The target is ribose 5-phosphate isomerase B from a Candidatus Woesearchaeota archaeon. The site on it combines β-strand residues with neighboring loops and helices, and the binder is a nanobody, numbered sequentially rather than by an antibody scheme. All structures and outcomes here come from computational prediction, and none has been measured.

Target sequence: MKHIQGFIASDHRGFWLKDYLKHKYPLIDLGTFDDSKRVDYPDYAKKLCNLVKKENSKGILICGTGIGMSIAANRYKGIRAALCRDERDAEMARTHNDANVLVLAGDFIKGARADKIVEVFFKTRFSQETRHKNRIKKLG

Starting nanobody: QVQLVESGGGLVQAGGSLRLSCAASGSISSDNFMGWYRQAPGKQRELVAAIFSSGRTVYADSVKGRFTLSRDNAKNTVYLQMNSLKPEDTAVYYCNVLADARYWGQGTQVTVSS

Co-folded model of the target and the binder:
């Protein structure tokens, strides 16, 4: 799995999906590290997005529905976070939007589906089409 | 199963140096990382540094330029050279492979006095 390296973080509701994925892929876990305490998902989005930008890497953020992590991550300039429900979402997020952060809904995404989404997200290259590059520039 | 043995902690004055080591035994995938986390009293555990089997390294901002992480893949051992230590580096340091939350060892105490 040499093409799957990056960072992963979650709040307490995303903890077990994160735990599942980090046993399969070399993802540096940024927390939370305990499922028994409620934590604030924006803190983990901040930690992960900072490293994704600094290292020019990819990352995974997980909360219950994925909505909060998606909102929080997209507040950081240079982060393009995509909430993906299936592998088609992941492919489009990569080919069209050059997404660098995958967001997953820990309440809804099961292990095997998560595997497919993660693998497609990390292996799919950005298309490099001029129209997509121009739109990405407008995001800032 | 992977077993981790941490060593090298101790008491040191500010400005000093320590070298931590972590040896992993057991079956480890070829596409992995090993790294160090730390936890000070009353604070959450935080990433300090990680190194992939490829040699690629990642450092927390608070330690970049002062700490150097290296890896001996033949021995599955990582070394954390900690220079210019500060009192805020005082913590229990934990080694981990793939950052699995269920497989934290005892850690090694680093105490930096002013």
């Amino acid at each position: 799995m040499k093409h799957i390296q990056g960072f992963i973080a979650s709040d307490h509701r995303g903890f077990w999906l994160k735990d599942y994925l980090k046993h399969k892929y070399p993802l540096i876990d940024l927390g939370t590290f305990d499922d028994s305490k409620r934590v604030d998902y924006p803190d983990y989005a901040k930690k992960l997005c900072n490293l994704v930008k600094k290292e020019n890497s990819k990352g995974i953020l997980i909360c219950g529905t994925g909505i909060g992590m998606s909102i929080a991550a997209n507040r950081y300039k240079g982060i393009r976070a995509a909430l993906c429900r299936d592998e088609r979402d992941a492919e489009m997020a990569r080919t069209h939007n050059d997404a660098n952060v995958l967001v997953l809904a820990g309440d809804f995404i099961k292990g095997a589906r998560a595997d497919k989404i993660v693998e497609v997200f990390f292996k799919t290259r950005f298309s490099q089409e001029t129209r997509h590059k121009n739109r990405i520039k407008k995001l800032g | 199963q992977v077993q981790l043995v941490e060593s090298g902690g101790g008491l040191v004055q500010a400005g000093g140096s320590l070298r931590l080591s972590c040896a992993a035994s057991g079956s480890i995938s070829s596409d992995n990382f090993m790294g160090w986390y730390r936890q000070a009293p009353g604070k959450q555990r935080e990433l300090v540094a990680a190194i992939f089997s490829s040699g690629r390294t990642v450092y927390a901002d608070s330690v970049k330029g002062r700490f150097t992480l290296s890896r001996d893949n033949a021995k599955n051992t990582v070394y954390l050279q900690m220079n210019s230590l500060k009192p805020e580096d005082t913590a229990v340091y934990y080694c981990n492979v793939l950052a699995d939350a269920r497989y934290w060892g005892q850690g090694t105490q680093v105490t930096v006095s002013s």

In the starting model, the nanobody's Phe33, Leu47, Ala50, Phe52 and Val58 gather around target Ile28. Framework residues Tyr37, Arg45 and Trp104 lie against the target's own Phe33, and binder Asp61 forms a salt bridge with target Lys54. CDR3 reaches target His23 and Pro26. Each design is made from and compared with the template, the best sequence so far, which begins as this nanobody.

The first design carries T57K in CDR2, where the threonine only grazes target Glu55. It ranks about the same, and the template is kept. The lysine remains just as marginal to Glu55, a reminder that opposite charges in the same neighborhood do not necessarily pair.

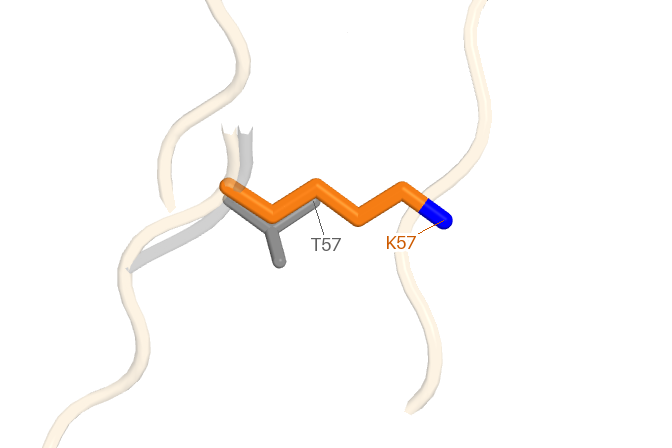
T57K, with the old side chain in gray and the new in orange; target residues, blue in the close-ups, are too distant to appear here. The close-ups each come from a single predicted structure, whose polar contacts are dashed; the text follows the consensus of the predictions, so the two can differ.

The substitution L98Q replaces a CDR3 leucine that rests against target Pro26. Computed binding goes up, and this design becomes the template. Gln98 keeps the proline contact, lies against target Tyr25 and hydrogen bonds to its backbone, while binder Arg56 gains a bond to the backbone of target Glu55. Glutamine probably suits this spot because it can both pack and satisfy exposed main-chain groups, whereas a leucine side chain can only pack.

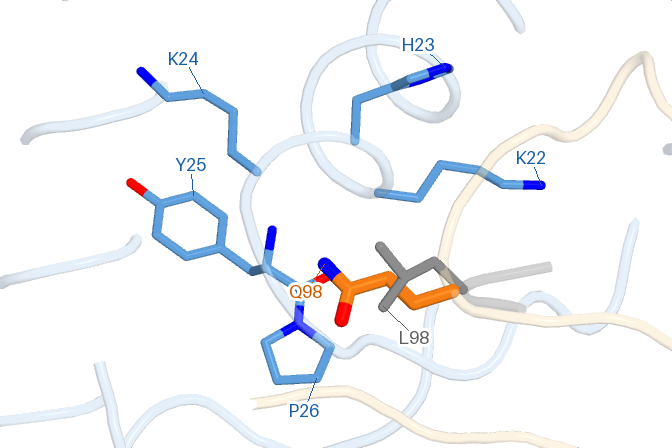
L98Q beside the target stretch from Lys22 to Pro26.

In CDR2, F52Y adds a hydroxyl to a ring that contacts target Gln5, Pro26 and Ile28. The substitution is predicted to be tolerated, with no clear gain, and is not carried forward. Tyr52 still meets Gln5 and Ile28 but trades packing against Pro26 for a hydrogen bond to its backbone, apparently an even exchange.

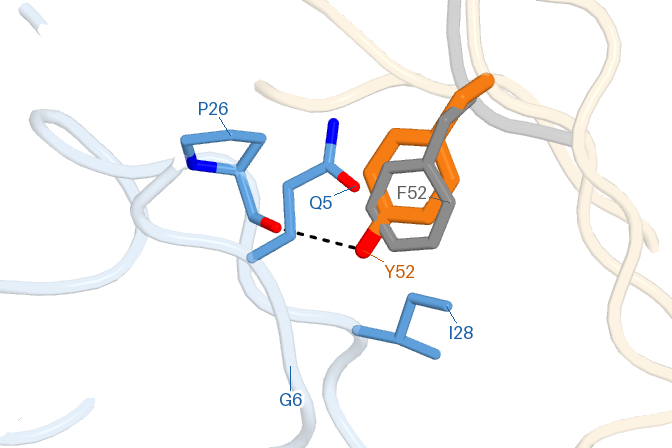
F52Y with target Gln5, Gly6, Pro26 and Ile28.

The nanobody's Phe33, in CDR1, covers target Pro26, Leu27 and Ile28, and F33I swaps its ring for a branched chain. Computed binding hardly moves, so the template stays. Isoleucine covers the same residues. Binder Gln98 shifts its hydrogen bond from the backbone of target Tyr25 to that of Leu27, while binder Arg56 and Tyr59 lose hydrogen bonds to target Glu55 and Lys54. Packing here does not seem to require an aromatic ring.

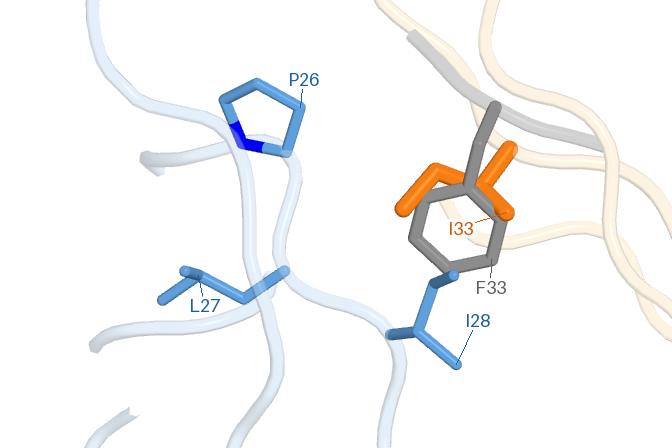
F33I against target Pro26, Leu27 and Ile28.

Next, R56P replaces the CDR2 arginine that forms a salt bridge with target Glu55 and bonds to its backbone. This design ranks far worse. Proline makes no lasting contact with the target, and despite some new packing nearby, the bond from binder Gln98 to target Tyr25 and the contact of binder Trp104 with target Phe33 disappear. Losing the charge pair is a likely cause, and proline's rigid backbone may also distort the loop.

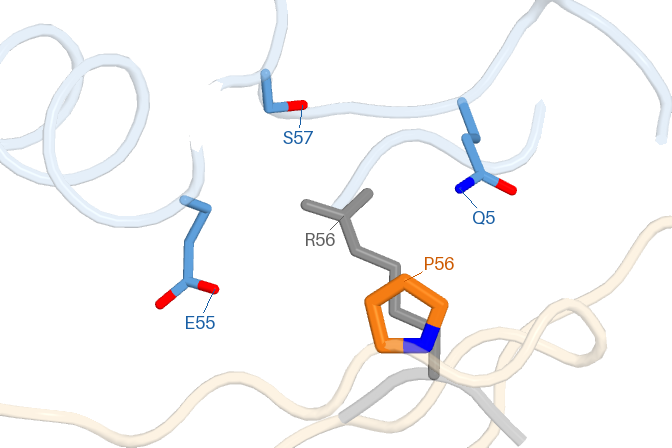
R56P near target Gln5, Glu55 and Ser57.

D31F puts an aromatic ring in place of a CDR1 aspartate that leans on target Pro26. It is expected to reduce affinity sharply. Phe31 finds no stable partner, and although binder Asn32 takes up contact with Pro26, binder Gln98 loses it and Ala101 leaves target Lys22. Rings often stack well on proline, but this one may be too bulky to sit where the aspartate does.

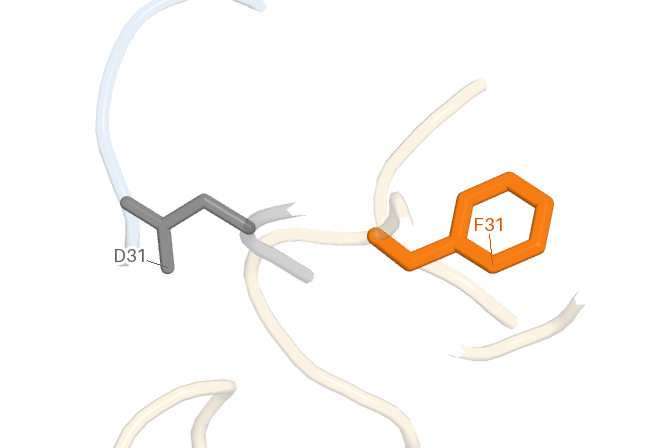
D31F, with the old binder laid onto the new pose and no target residue near enough to draw.

Two CDR3 substitutions come together in A99T and R102G. In the template, Ala99 just brushes target His23, and Arg102 has no persistent contact. The pair is computed to be unfavorable. Both new residues only skim His23, and binder Gln98, Ala101 and Trp104 lose interactions with target Tyr25, Lys22 and Phe33, respectively. The loop may be seated differently, though neither substitution can be blamed alone.

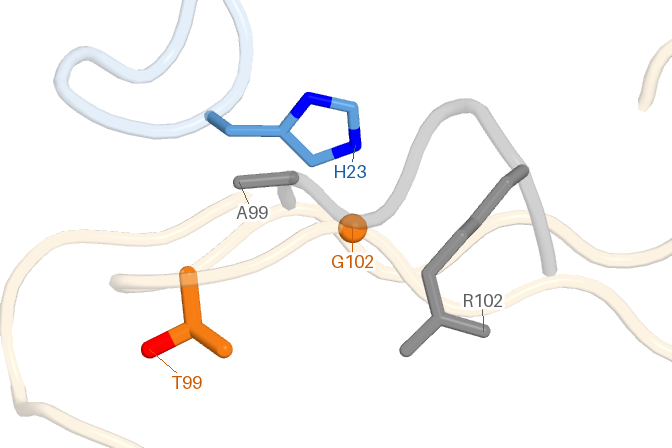
A99T and R102G near target His23, with the old binder superposed on the new pose.

With D100S, CDR3 gives up an aspartate that lies at the fringe of target His23. Computed binding goes down. Serine is equally peripheral, but the same interactions of binder Gln98, Ala101 and Trp104 are lost, and binder Arg102 now lies against target Lys22, bringing positive charges together. The cost therefore seems to arise indirectly, through the rest of the loop.

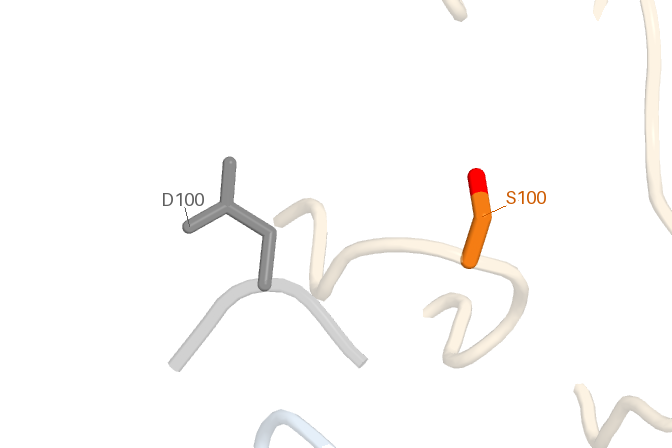
D100S, with the old binder overlaid on the new pose and no target residue within drawing range.

Another design combines F33Y, at the binder ring spanning target Pro26 to Ile28, with R102T, at the CDR3 arginine that lacks a steady partner. It ranks better, and both substitutions join Gln98 in the template. Tyr33 contacts target Leu27 and Ile28 and bonds to the backbone of Asp29, while Thr102 hydrogen bonds to target His23 through both backbone and side chain. Binder Asp61 gains a bond to target Asn50, although Gln98 gives up its bond to target Tyr25 and its contact with Pro26. The new polar contacts plausibly outweigh the losses, but this design cannot divide the credit.

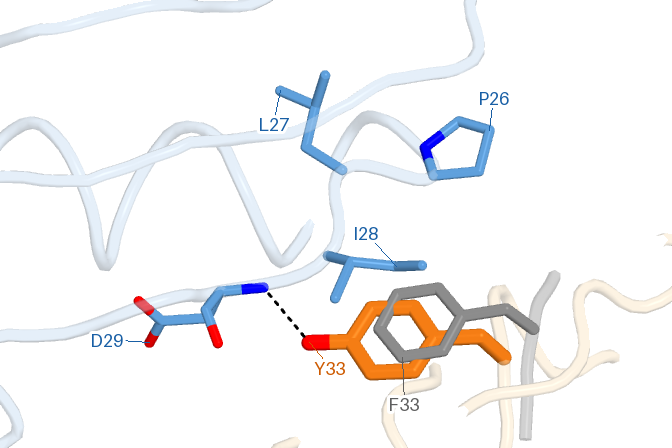
F33Y alongside target Pro26, Leu27, Ile28 and Asp29.

A101S adds a hydroxyl to a CDR3 alanine that now makes only glancing contact with target His23. The predicted effect is roughly neutral, and alanine is retained. Serine engages His23 no more closely, so its hydroxyl seems to have little to do. The bond from binder Asp61 to target Asn50 vanishes without evident cost.

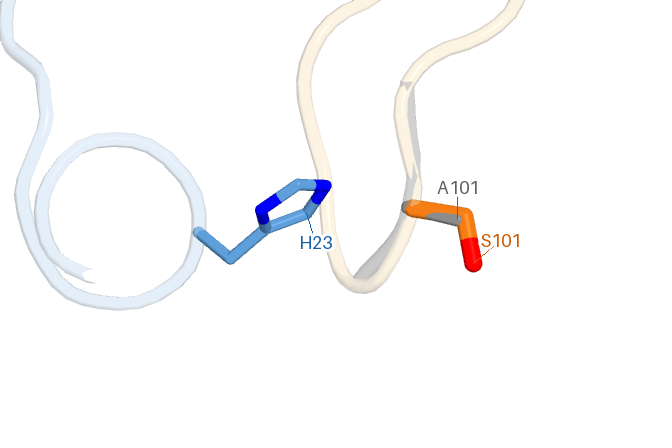
A101S next to target His23.

Ser53 in CDR2 has no consistent contact with the target, and S53P turns it into proline. The substitution is predicted to be damaging. Pro53 does reach target Pro26, and binder Phe52 picks up target Gly6, but binder Asn32 loses its own contact with Pro26. The contacts alone do not explain the result; proline may constrain the loop unfavorably.

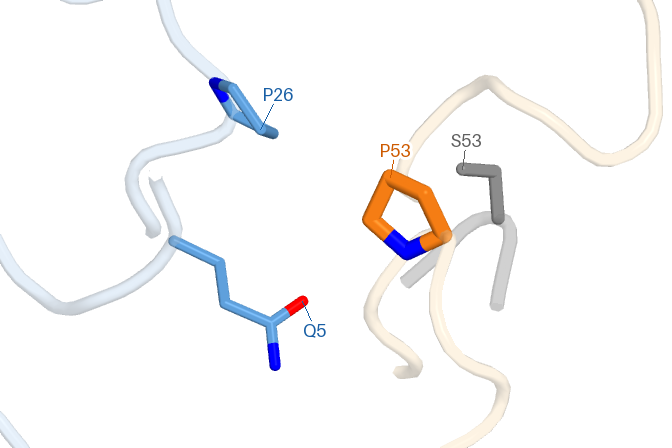
S53P with target Gln5 and Pro26.

T102I exchanges the CDR3 threonine that hydrogen bonds to target His23 for another β-branched residue. Computed binding goes down steeply. Isoleucine lies against target Lys22 and His23 without those bonds, and binder Tyr33 moves its bond from the backbone of target Asp29 to that of Leu27. Since the branching is preserved, the result suggests that this position depends on threonine's hydroxyl, its smaller size, or both.

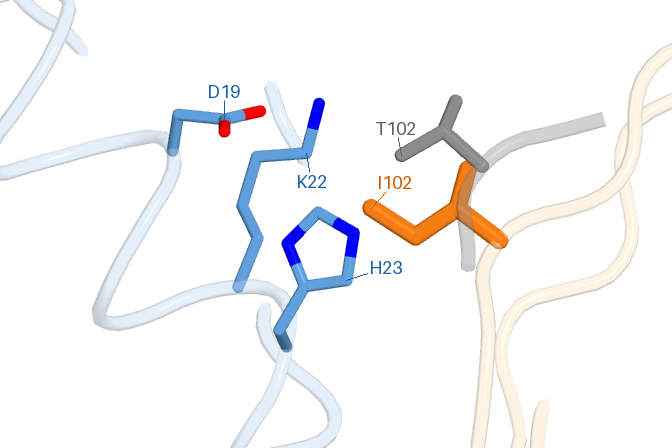
T102I beside target Asp19, Lys22 and His23.

Q98L restores the original leucine in place of a glutamine that, in this template, rests on target Lys22. The reversion is computed to be strongly unfavorable. Leucine contacts target His23, Tyr25 and Pro26, yet binder Tyr33 and Asp61 lose their bonds to target Asp29 and Asn50, and binder Lys64 approaches the like-charged target Lys54. Glutamine thus outranks leucine in two backgrounds. It shows no hydrogen bond to the target in this one, so part of its advantage may lie in how it lets the whole nanobody settle.

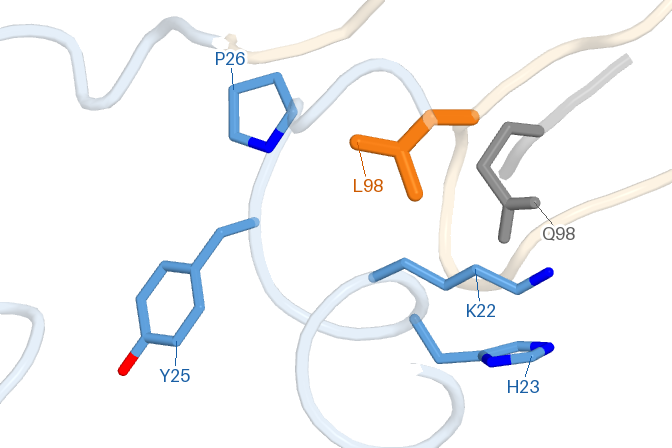
Q98L among target Lys22, His23, Tyr25 and Pro26.

Y33I replaces the CDR1 tyrosine that touches target Leu27 and Ile28 and bonds to the backbone of Asp29. This is expected to enhance affinity, and the design becomes the template. Ile33 covers target Pro26, Leu27 and Ile28, and binder Gln98 gains a hydrogen bond to the Leu27 backbone, perhaps because the smaller side chain leaves it room. That bond also appears with F33I, which brings no gain. The comparison is now with tyrosine and binder Thr102 is present, so isoleucine's value seems to depend on what it replaces or what accompanies it.

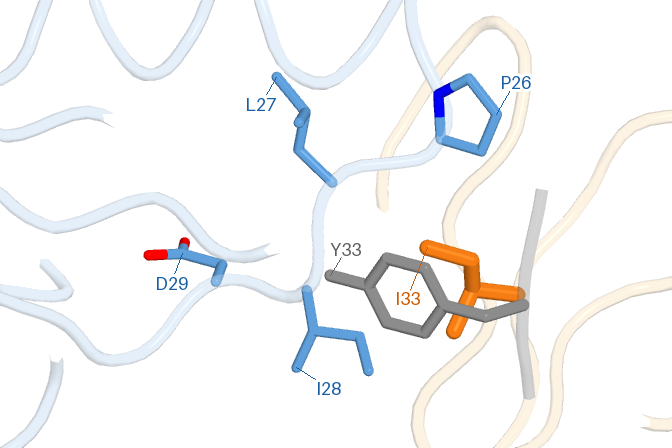
Y33I over the target segment from Pro26 to Asp29.

A50Q and V58H alter CDR2 together, where Ala50 touches target Ile28 and Val58 sits against target Phe7, Ile28 and Glu55. The design ranks far worse. No reliable binding pose emerges, so new contacts cannot be described. Larger polar side chains probably fit poorly against this hydrophobic patch, though either substitution could be responsible.

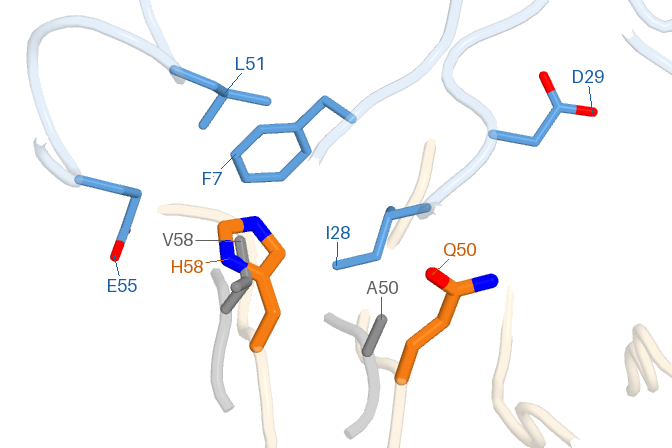
A50Q and V58H with target Phe7, Ile28, Asp29, Leu51 and Glu55.

The pairing of A50L with F52G enlarges the binder alanine beside target Ile28 and removes the ring that meets target Gln5, Pro26 and Ile28. It is predicted to be severely damaging, and again the nanobody cannot be placed with confidence. Leucine may crowd Ile28 while glycine leaves a gap, but their effects cannot be separated.

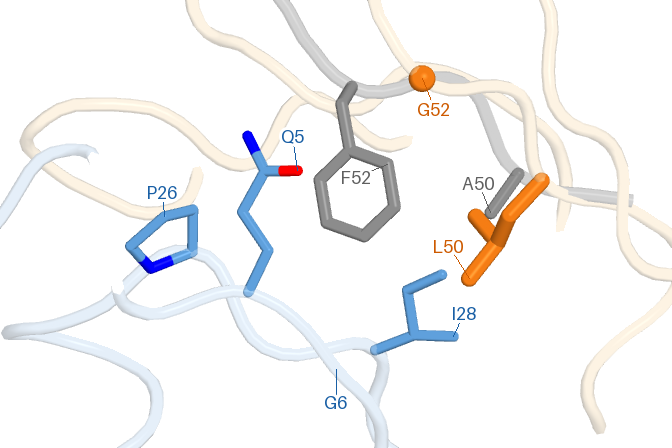
A50L and F52G with target Gln5, Gly6, Pro26 and Ile28.

R56Q and V58L change the binder arginine paired with target Glu55 and the valine lying against target Phe7, Ile28 and Glu55. Together they are expected to reduce affinity greatly. Leu58 keeps the valine's partners, while Gln56 forfeits the salt bridge and bonds to target Gln5, which binder Ser54 releases. As with R56P, the missing charge pair is a plausible cause, although leucine's extra bulk may contribute.

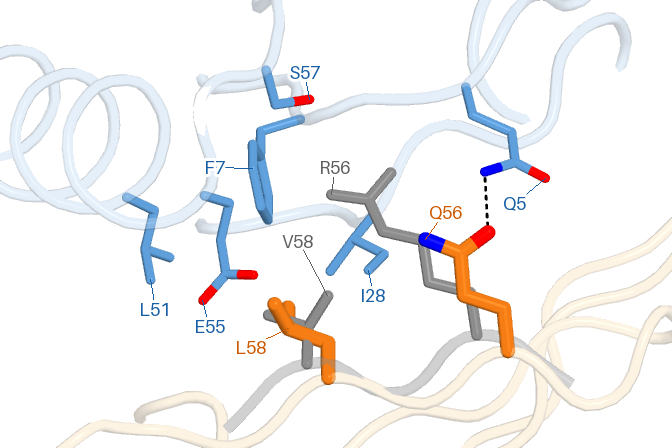
R56Q and V58L amid target Gln5, Phe7, Ile28, Leu51, Glu55 and Ser57.

D100A trims the CDR3 aspartate that scarcely reaches target His23. Computed binding is essentially unchanged, and the template stands. Alanine is just as peripheral, while the backbone of binder Tyr59 bonds to target Lys54 and binder Lys64 draws near that same lysine. The contrast with D100S could reflect the background, since there is no longer a binder Arg102 to drift toward target Lys22, but the replacement residues differ too.

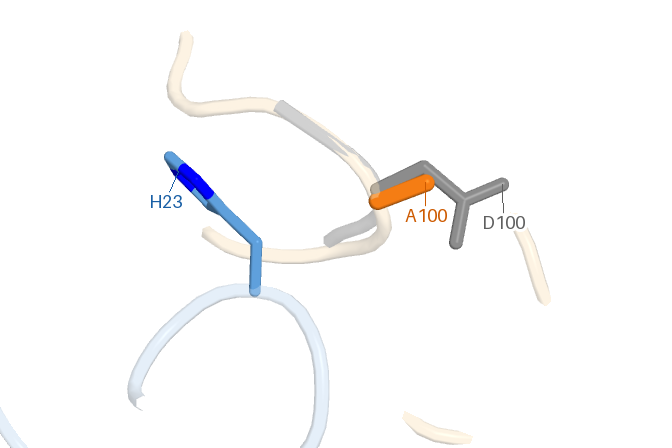
D100A near target His23.

The best design overall carries F33I, L98Q and R102T. It ranks far better than the starting nanobody, and its interface is predicted with confidence.

Final nanobody: QVQLVESGGGLVQAGGSLRLSCAASGSISSDNIMGWYRQAPGKQRELVAAIFSSGRTVYADSVKGRFTLSRDNAKNTVYLQMNSLKPEDTAVYYCNVQADATYWGQGTQVTVSS

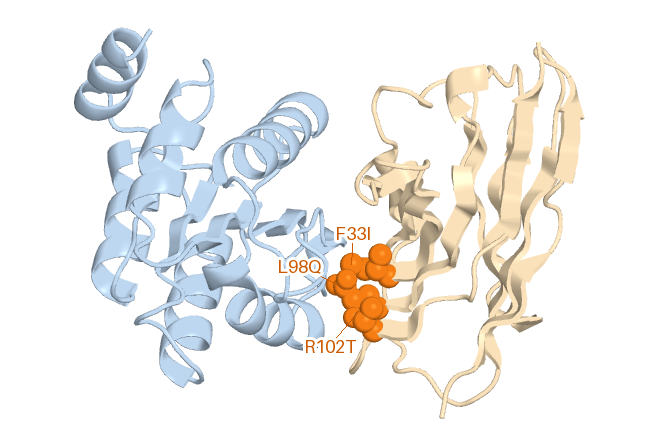
The final complex, with the target in pale blue, the binder in pale orange and the side chains that differ from the start as orange spheres.

Against this target, the predictions favor a close hydrophobic fit around target Ile28, supplied by binder Ile33, Leu47, Ala50, Phe52 and Val58. They favor keeping binder position 50 small, 58 compact and nonpolar, and 52 aromatic, with tyrosine tolerated there. The framework contacts with target Phe33 and Lys54 remain in the best design, though no substitution tests them directly.

Around that core, the predictions favor specific polar partners on the binder: glutamine at 98 to reach the backbone of target Lys22 and Leu27, threonine at 102 to hydrogen bond with target His23, and arginine at 56 to pair with target Glu55. The substitutions tried at peripheral binder positions 57, 100 and 101 offer no gain. The predictions argue against proline at binder positions 53 and 56, a bulky ring at 31, and hydrophobic replacements at 98 and 102, even when those appear to add packing.